User: A lone phenylalanine sits among the leucines and polar residues of a helical site on my target, RNA polymerase subunit sigma from Corynebacterium.

Target: MTAPSVTPSDAELLRRHLAGCTTSFTDLMGRHSGLLGWALHQAGVPVEDRQDVLQDGLLKIHRTAGTFRGADSAASWLHTIMRNTALTHLRDSRRRNDELARTVDLGERLRYLPDSRTVDAGRMVHRILLHEAVNQLHPGLRDVIVLTDVQDWSLRDTANHLGIPTGTVKSRRARAHRHLRACLAEAGVAPAVSGASLESSA

Starting minibinder: MFRRLVREIDAIIREQGREALRADPRMSAHEFNIPLQAIGTVAMERLAAENGYRDPPRLARAVRRIVREVVAAHRRRLAQ

Backbone model:
């Protein structure tokens, strides 16, 4: 294992990936995880959509890796691809939301959601209700709950990213949980949702 | 075919995830999530192409579920 002072450049990791190395793509994505997450946040991707958009962006980076032309750093190239992926998602999401806003029948909304073959109608309604409840949180609470419970960030990483104390992250997370439970209870959804269930809802 | 591909992807994600954790056992759940998504993306693309699988959104959703489960398990271990 090589000492950190001889760390492969982004360009070298991409070259190794194109040559068939099975770990170099993963290493590159891990190196830039903050940049990739920040690109989604900066573009305004709703926090509950960020895993889907992340996957789409990673797929595009993977498929277009051979087009990278830089000498060492890929940060700008990665940011551009992820940002463009986010913007496309936002346009598509806006069109779906406009259709849903014109429809009061929840059953019709289910026809426009991605792949429902693995989700029955009851579970789809729970997902829609949870998504809406998260979107109704104050931004400070929403950002905390999605980073910690949906995207699995540590309290420390969340605090550093948001520029707030770790204690504030903990208190906002607790408040977000209380709000989400109250929203789901008012909607008549059984509180089978635990902290772990909120983590799996995205 | 779908279930077999998901099982193969699951195995790849878990095997390579264990390798990443051996290299950095203190990795936070956030730090672990992105490499696992990357692993799943590469495995999904390769296996779909090799098997002529034609429903990428369905397979992508399965990848996301697997990654979430693996990351959640790691977070629980970190909390112990």
């Amino acid at each position: 294992m090589t000492a950190p002072s001889v760390t492969p450049s982004d360009a070298e990791l991409l070259r190794r990936h194109l040559a068939g190395c099975t770990t170099s793509f993963t290493d590159l994505m891990g190196r830039h995880s903050g940049l990739l997450g920040w690109a989604l946040h900066q573009a305004g991707v709703p926090v509950e959509d960020r895993q889907d958009v992340l996957q789409d962006g990673l797929l595009k980076i993977h498929r277009t890796a051979g087009t990278f032309r830089g000498a060492d750093s890929a940060a700008s190239w990665l940011h551009t691809i992820m940002r463009n992926t986010a913007l496309t998602h936002l346009r598509d999401s806006r069109r779906r939301n406009d259709e849903l806003a014109r429809t009061v029948d929840l059953g019709e909304r289910l026809r426009y959601l991605p792949d429902s073959r693995t989700v029955d109608a009851g579970r789809m309604v729970h997902r829609i209700l949870l998504h809406e409840a998260v979107n109704q949180l104050h931004p400070g609470l929403r950002d905390v709950i999605v980073l910690t419970d949906v995207q699995d960030w540590s309290l420390r990483d969340t605090a550093n990213h948001l520029g707030i104390p770790t204690g504030t992250v903990k208190s906002r997370r607790a408040r977000a949980h209380r709000h989400l439970r109250a929203c789901l209870a008012e909607a008549g959804v059984a509180p089978a949702v635990s902290g772990a269930s909120l983590e799996s809802s995205a | 075919m779908f279930r077999r591909l998901v099982r193969e992807i699951d195995a790849i994600i878990r095997e390579q995830g264990r390798e990443a954790l051996r290299a950095d056992p203190r990795m936070s759940a956030h730090e672990f999530n992105i490499p696992l998504q990357a692993i799943g993306t590469v495995a999904m693309e390769r296996l779909a192409a090799e098997n002529g699988y034609r429903d990428p959104p369905r397979l992508a959703r399965a990848v996301r579920r697997i990654v979430r489960e693996v990351v959640a398990a790691h977070r629980r271990r970190l909390a112990q």

How do they fit together?

Expert: The structures and binding effects here are all computed, not measured. The 80-residue binder lays its second helix across target Phe25, Met29, Leu54 and Leu59, while its third helix meets target Gln51, Asp52 and Gln55. Each mutant is compared with the working design, the best version so far.

User: Binder Arg64 rests against target Gln51, forms a salt bridge with Asp52 and hydrogen-bonds to Gln55. What does arginine 64 to phenylalanine do?

Expert: Predicted binding is far weaker, so Arg64 stays. The mutant has no reliable bound arrangement, probably because an uncharged ring can replace neither the salt bridge nor the hydrogen bond.

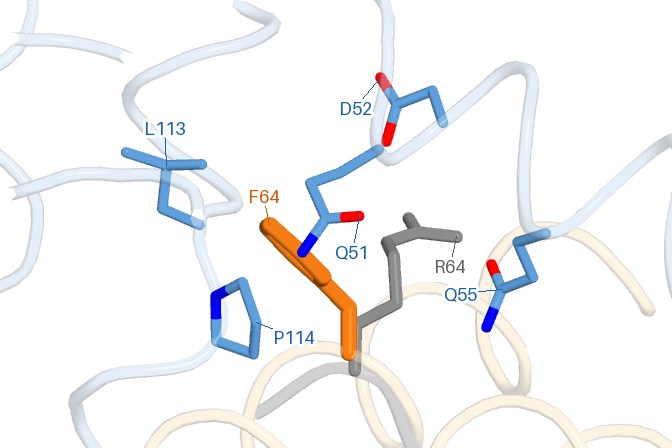
Arginine 64 to phenylalanine, with the old side chain gray, the new one orange, and target residues including Gln51, Asp52 and Gln55 blue. Only one of the repeated predictions is pictured each time, with dashes for its possible hydrogen bonds; the text counts only contacts that most of the models share.

User: And threonine 41 to tryptophan, in the second helix, where the threonine touches target Leu59?

Expert: This swap makes predicted binding much weaker and is dropped. The binder cannot be placed with confidence, which suggests the large indole does not fit between the helices.

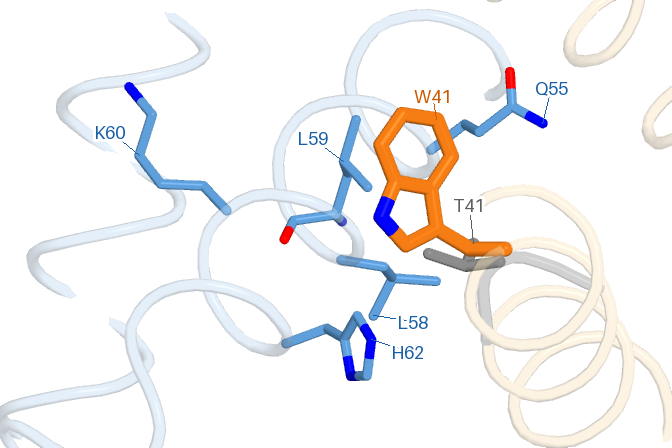
Threonine 41 to tryptophan, overlaid on the earlier pose, with target Gln55, Leu58, Leu59 and His62.

User: Binder Ile34 lies against target Met29, Ser33 and Leu54. What about isoleucine 34 to threonine?

Expert: Predicted binding is far stronger, and this becomes the working design. Thr34 keeps Met29 and Ser33, leaves Leu54, and the binder shifts. A smaller, partly polar side chain may suit the spot beside Ser33 and let the helix settle better.

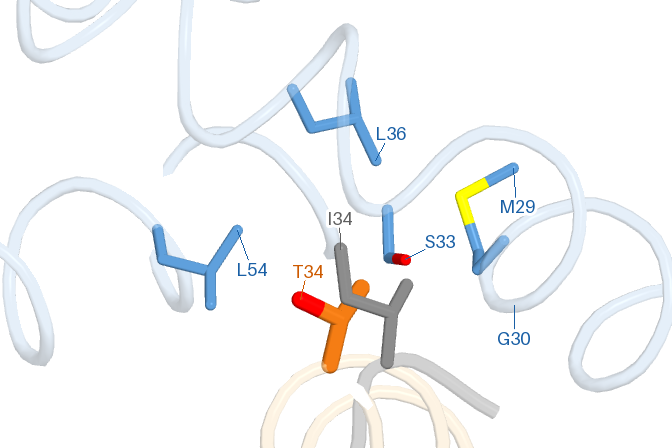
Isoleucine 34 to threonine, with target Met29, Ser33 and Leu54.

User: Ala72, in the binder's third helix, has no consistent target contact. How does alanine 72 to leucine fare?

Expert: There is little change in predicted binding, so alanine remains. The binder shifts, but leucine also finds no lasting partner, apparently being too far from the target.

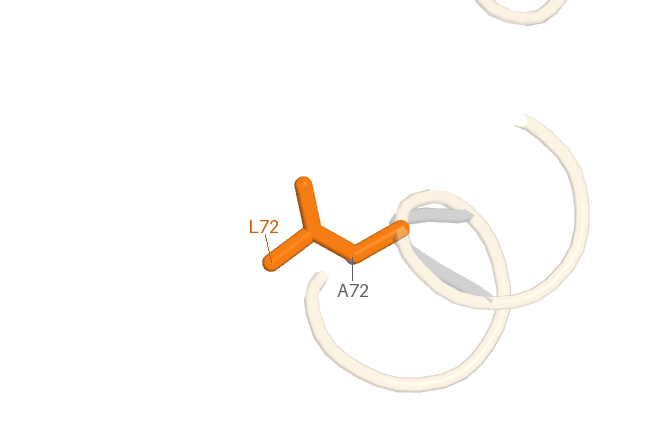
Alanine 72 to leucine, with the old binder overlaid on the new pose and no target residue near enough to draw.

User: In the second helix, Ala38 nestles against target Phe25, Thr26 and Met29. What follows from alanine 38 to tryptophan?

Expert: Much weaker predicted binding, and the swap is discarded. No dependable complex emerges. Although the surroundings are largely hydrophobic, a space that suits a methyl group probably cannot take a double ring.

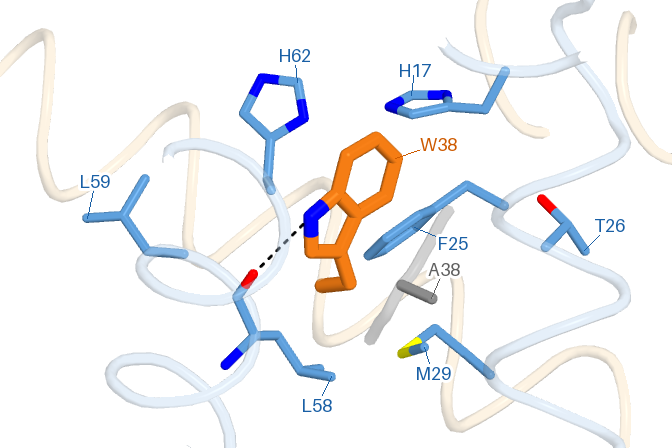
Alanine 38 to tryptophan, with target Phe25, Thr26, Met29 and Leu58.

User: Binder Met44 only grazes target Leu59. What happens with methionine 44 to threonine?

Expert: Predicted binding is weaker, so Met44 is kept. Threonine makes no steady contact with the target. Its shorter reach may matter, as may its lower preference for helices, but so faint a lost contact hardly explains the result alone.

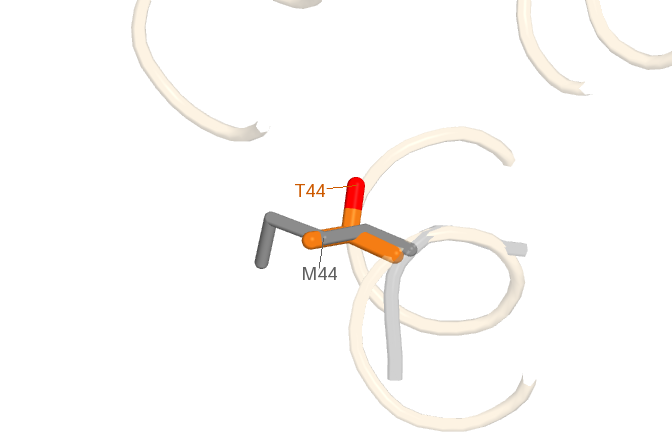
Methionine 44 to threonine, with the old binder overlaid on the new pose and no target residue in drawing range.

User: Binder Thr34 sits against target Met29 and Ser33. What about threonine 34 to lysine?

Expert: The mutant's predicted binding is far weaker, and threonine stays. No convincing bound position is found. Lysine likely forces a long, charged chain into a close-packed spot; of the three residues seen here, the smallest does best.

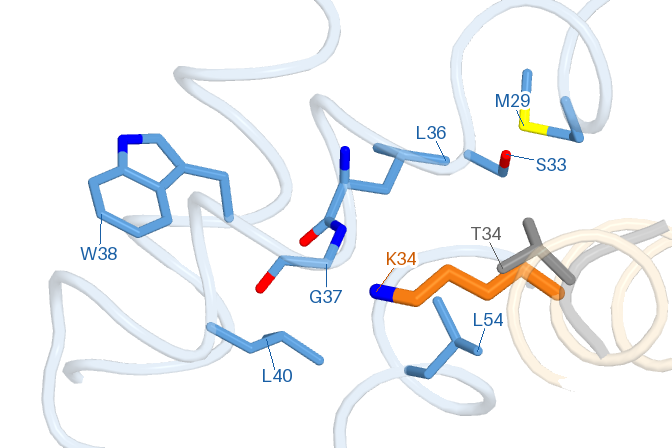
Threonine 34 to lysine, overlaid on the earlier pose, with target Met29, Ser33, Leu36 and Leu54.

User: Gln37, in the second helix, hydrogen-bonds to target Gln51 and touches Leu54. What does glutamine 37 to leucine do?

Expert: It gives stronger predicted binding and joins the working design. Leu37 gives up the hydrogen bond but fits against target Gln51, Leu54, Gln55 and Leu58. Covering those leucines with a hydrophobic side chain seems worth more than the polar link.

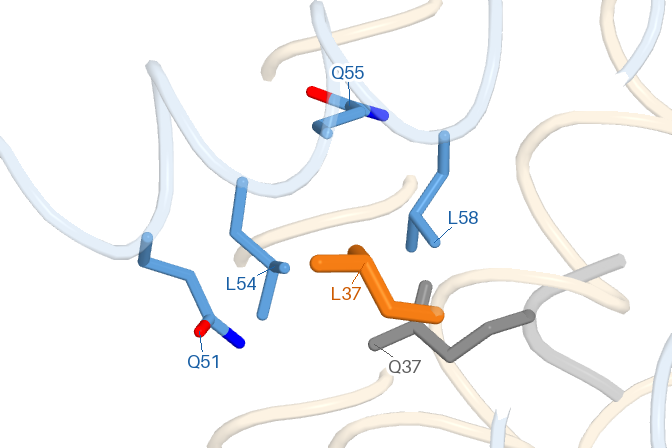
Glutamine 37 to leucine, with target Gln51, Leu54, Gln55 and Leu58.

User: Pro56, in the third helix, has no regular partner on the target. And proline 56 to isoleucine?

Expert: Predicted binding comes out stronger, so Ile56 is carried forward. It has no regular partner either, so contacts do not explain the gain. Replacing proline's constrained backbone might change how this helix sits.

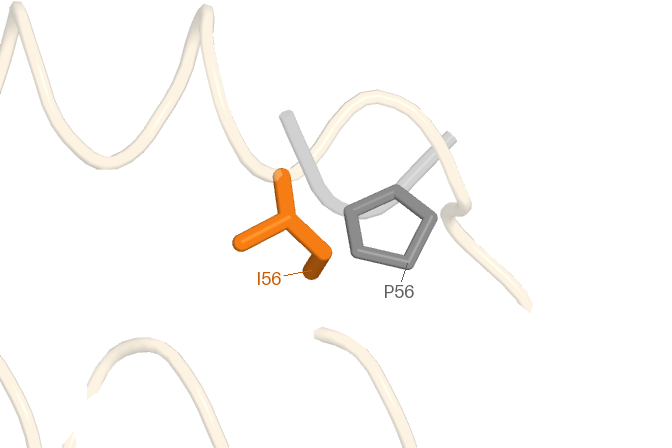
Proline 56 to isoleucine, with no target residue close enough to show.

User: Binder Val42 touches target Phe25 and His62. How does valine 42 to leucine compare?

Expert: Predicted binding is about the same, and valine remains. Leucine meets the same rings. Elsewhere, binder His30 gains a hydrogen bond to the target's Ser33 backbone and binder Thr41 engages target Gln55, while binder Glu45 leaves target His62. These rearrangements appear to bring no net benefit.

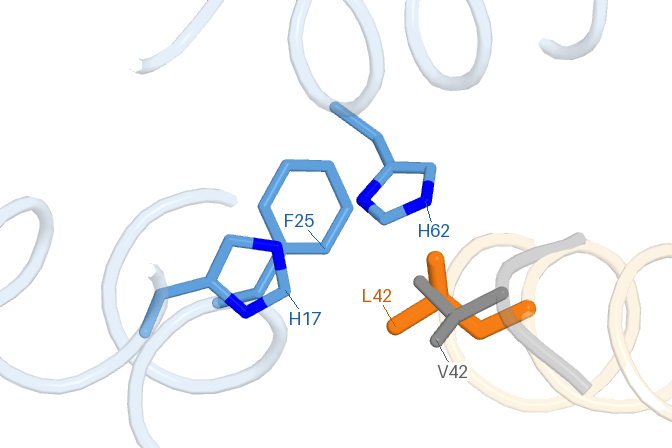
Valine 42 to leucine, with target His17, Phe25 and His62.

User: Pro35, within the second helix, rests on target Gly30. What comes of proline 35 to arginine?

Expert: Stronger predicted binding, making this the working design. Arg35 lies along target Thr26 and Gly30 and forms a salt bridge with Asp27. The binder shifts: its His30 meets target Ser33 and hydrogen-bonds to that backbone, its Glu31 reaches target Gly30, and its Val42 leaves target His62. The charge pair plausibly helps, as may removing a proline from the helix.

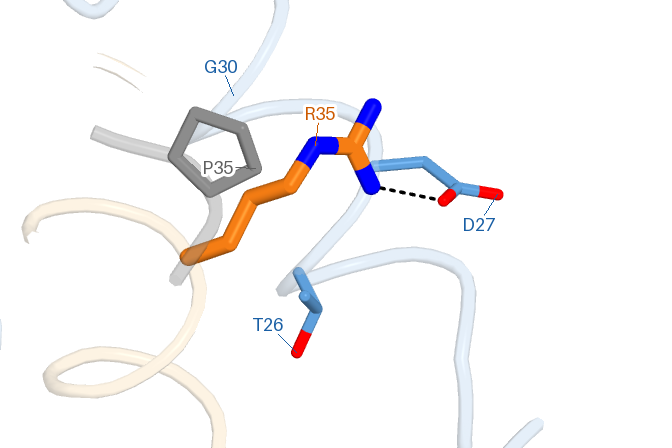
Proline 35 to arginine, with target Thr26, Asp27 and Gly30.

User: Binder Asn33 hydrogen-bonds to target Gln51. What about asparagine 33 to glutamate?

Expert: Predicted binding hardly moves, so Asn33 stays. Glutamate keeps that bond and binder Arg68 also bonds to Gln51, while binder Leu37 loses target Leu58. Either polar residue seems an adequate partner for the glutamine.

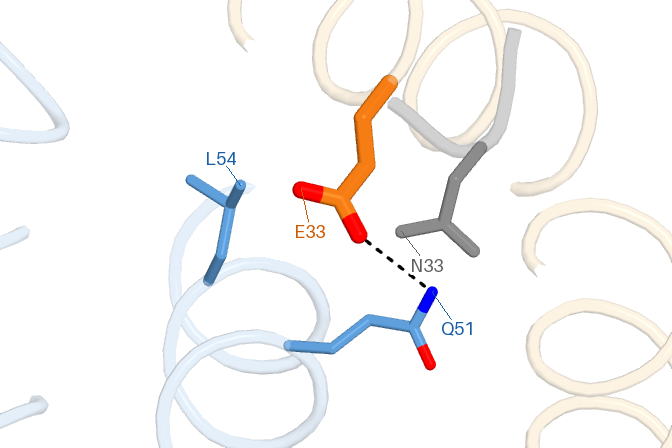
Asparagine 33 to glutamate, with target Gln51 and Leu54.

User: Binder Thr41 now touches target Leu59 and His62. What does threonine 41 to isoleucine do?

Expert: It leaves predicted binding essentially unchanged and is not adopted. Isoleucine keeps both neighbours and adds target Leu58. Given the tryptophan result, modest size seems to matter more here than polarity.

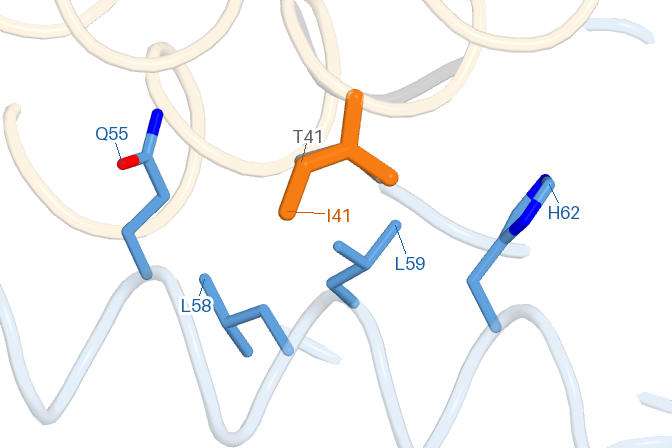
Threonine 41 to isoleucine, with target Leu58, Leu59 and His62.

User: Ala60, in the third helix, hydrogen-bonds through its backbone to target Gln55. And alanine 60 to arginine?

Expert: Predicted binding stays level, so alanine is retained. Arginine keeps the backbone bond, forms salt bridges with target Asp52 and Asp56, and hydrogen-bonds to Gln55 and the Asp52 backbone. The cost of ordering a flexible chain and stripping water from the charges may cancel these additions.

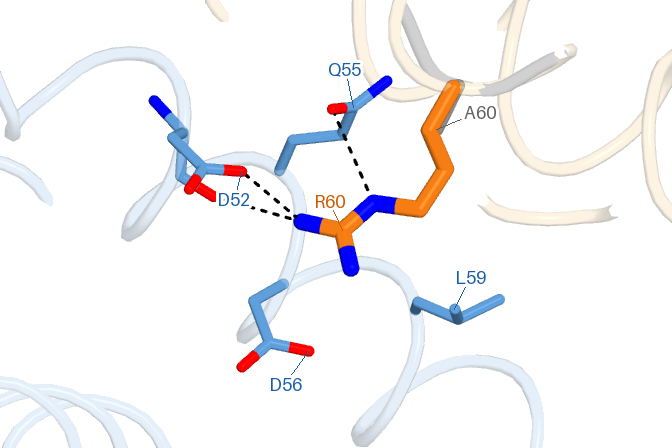
Alanine 60 to arginine, with the old binder overlaid on the new pose beside target Asp52, Gln55 and Asp56.

User: What about alanine 60 to lysine, starting from that same backbone bond to target Gln55?

Expert: Again predicted binding is similar, and Ala60 stays. Lysine preserves the bond, leans on Gln55 and pairs with target Asp56, while binder Leu37 loses target Gln51. A salt bridge here appears to add little.

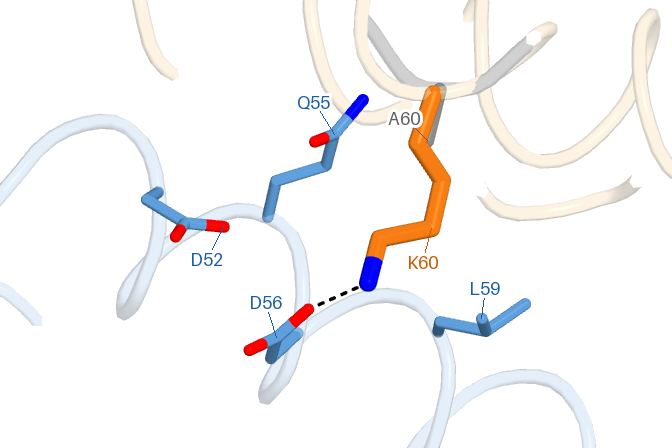
Alanine 60 to lysine, with target Asp52, Gln55 and Asp56.

User: Binder Arg35 touches target Thr26 and Gly30 and pairs with Asp27. How does arginine 35 to lysine fare?

Expert: The two are comparable in predicted binding, so arginine remains. Lysine reproduces those contacts, salt bridge included, suggesting that either long, positive side chain serves.

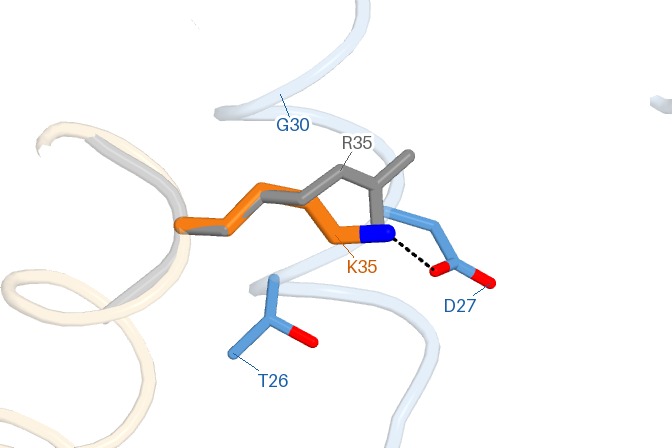
Arginine 35 to lysine, with the old binder overlaid on the new pose beside target Thr26, Asp27 and Gly30.

User: Binder Ile56 now brushes target Leu59 and Arg63. What happens with isoleucine 56 to valine?

Expert: No real difference shows in predicted binding, and Ile56 stays. Valine only skims Arg63, while binder Met44 settles against target Leu59. This fits the idea that losing proline matters more than the replacement's exact reach.

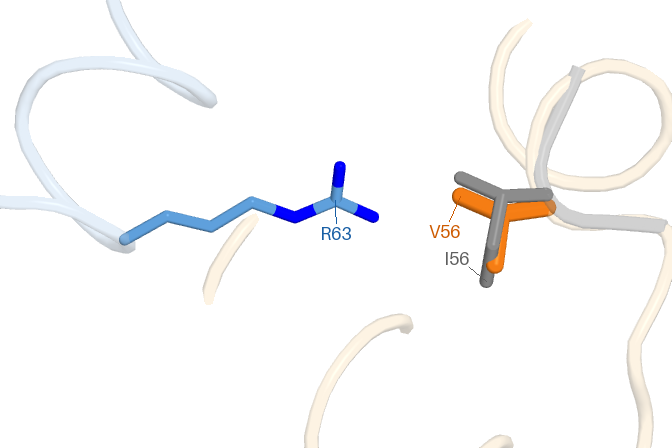
Isoleucine 56 to valine, with the old binder overlaid on the new pose beside target Arg63.

User: And alanine 60 to serine, where the binder's backbone bonds to target Gln55?

Expert: Predicted binding holds steady, so the working design keeps alanine. Serine makes the same bond. Because that link needs no particular side chain, it may explain why alanine, serine, lysine and arginine perform alike.

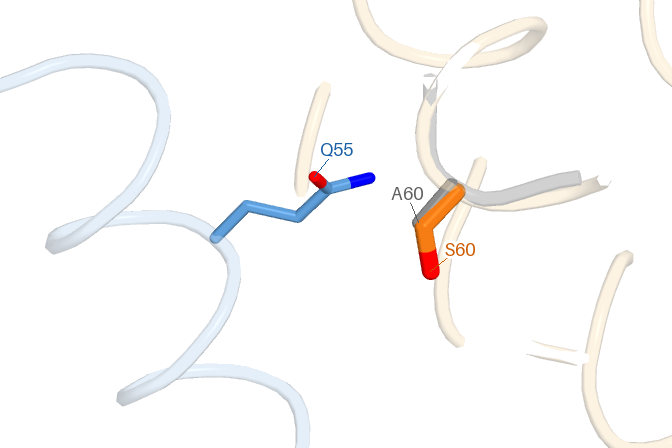
Alanine 60 to serine, with target Gln55.

User: Which design comes out best overall?

Expert: The one combining isoleucine 34 to threonine, proline 35 to arginine, glutamine 37 to leucine and proline 56 to isoleucine. Its predicted binding is far stronger than the starting design's, and its interface is modelled with confidence.

Its sequence: MFRRLVREIDAIIREQGREALRADPRMSAHEFNTRLLAIGTVAMERLAAENGYRDIPRLARAVRRIVREVVAAHRRRLAQ

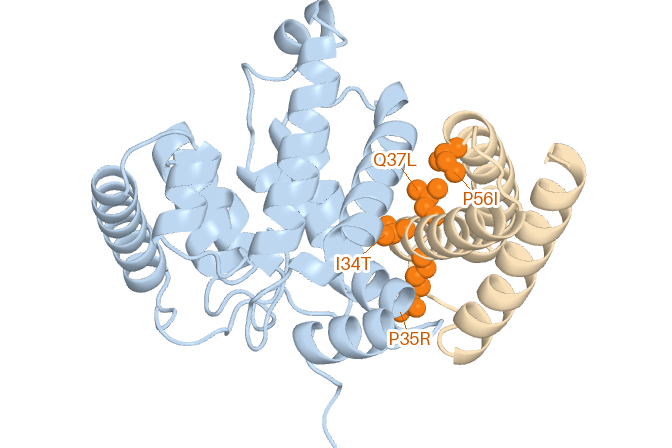
The whole final complex, with the target pale blue, the binder pale orange and side chains that differ from the start as orange spheres.

User: What does this target want from a binder?

Expert: The predictions favor a closely seated second helix with compact side chains at its centre: Thr34 against target Met29 and Ser33, Ala38 against target Phe25, Thr26 and Met29, and threonine or isoleucine at 41 against target Leu59 and His62. They also favor hydrophobic cover, with Leu37 over target Leu54 and Leu58, and valine or leucine at 42 by target Phe25.

Around that centre, the favored design matches charges. Arginine or lysine at binder position 35 meets target Asp27, and binder Arg64 holds target Asp52 and Gln55. Binder Glu45 pairs with target Arg63, though no swap tests its worth. Methionine is preferred to threonine at 44, and isoleucine or valine to proline at 56, while positions 33, 60 and 72 tolerate the swaps tried without benefit.

The predictions argue against tryptophan at 38 or 41, isoleucine or lysine at 34, proline at 35 or 56, and trading the charge and hydrogen bonding of Arg64 for a hydrophobic ring.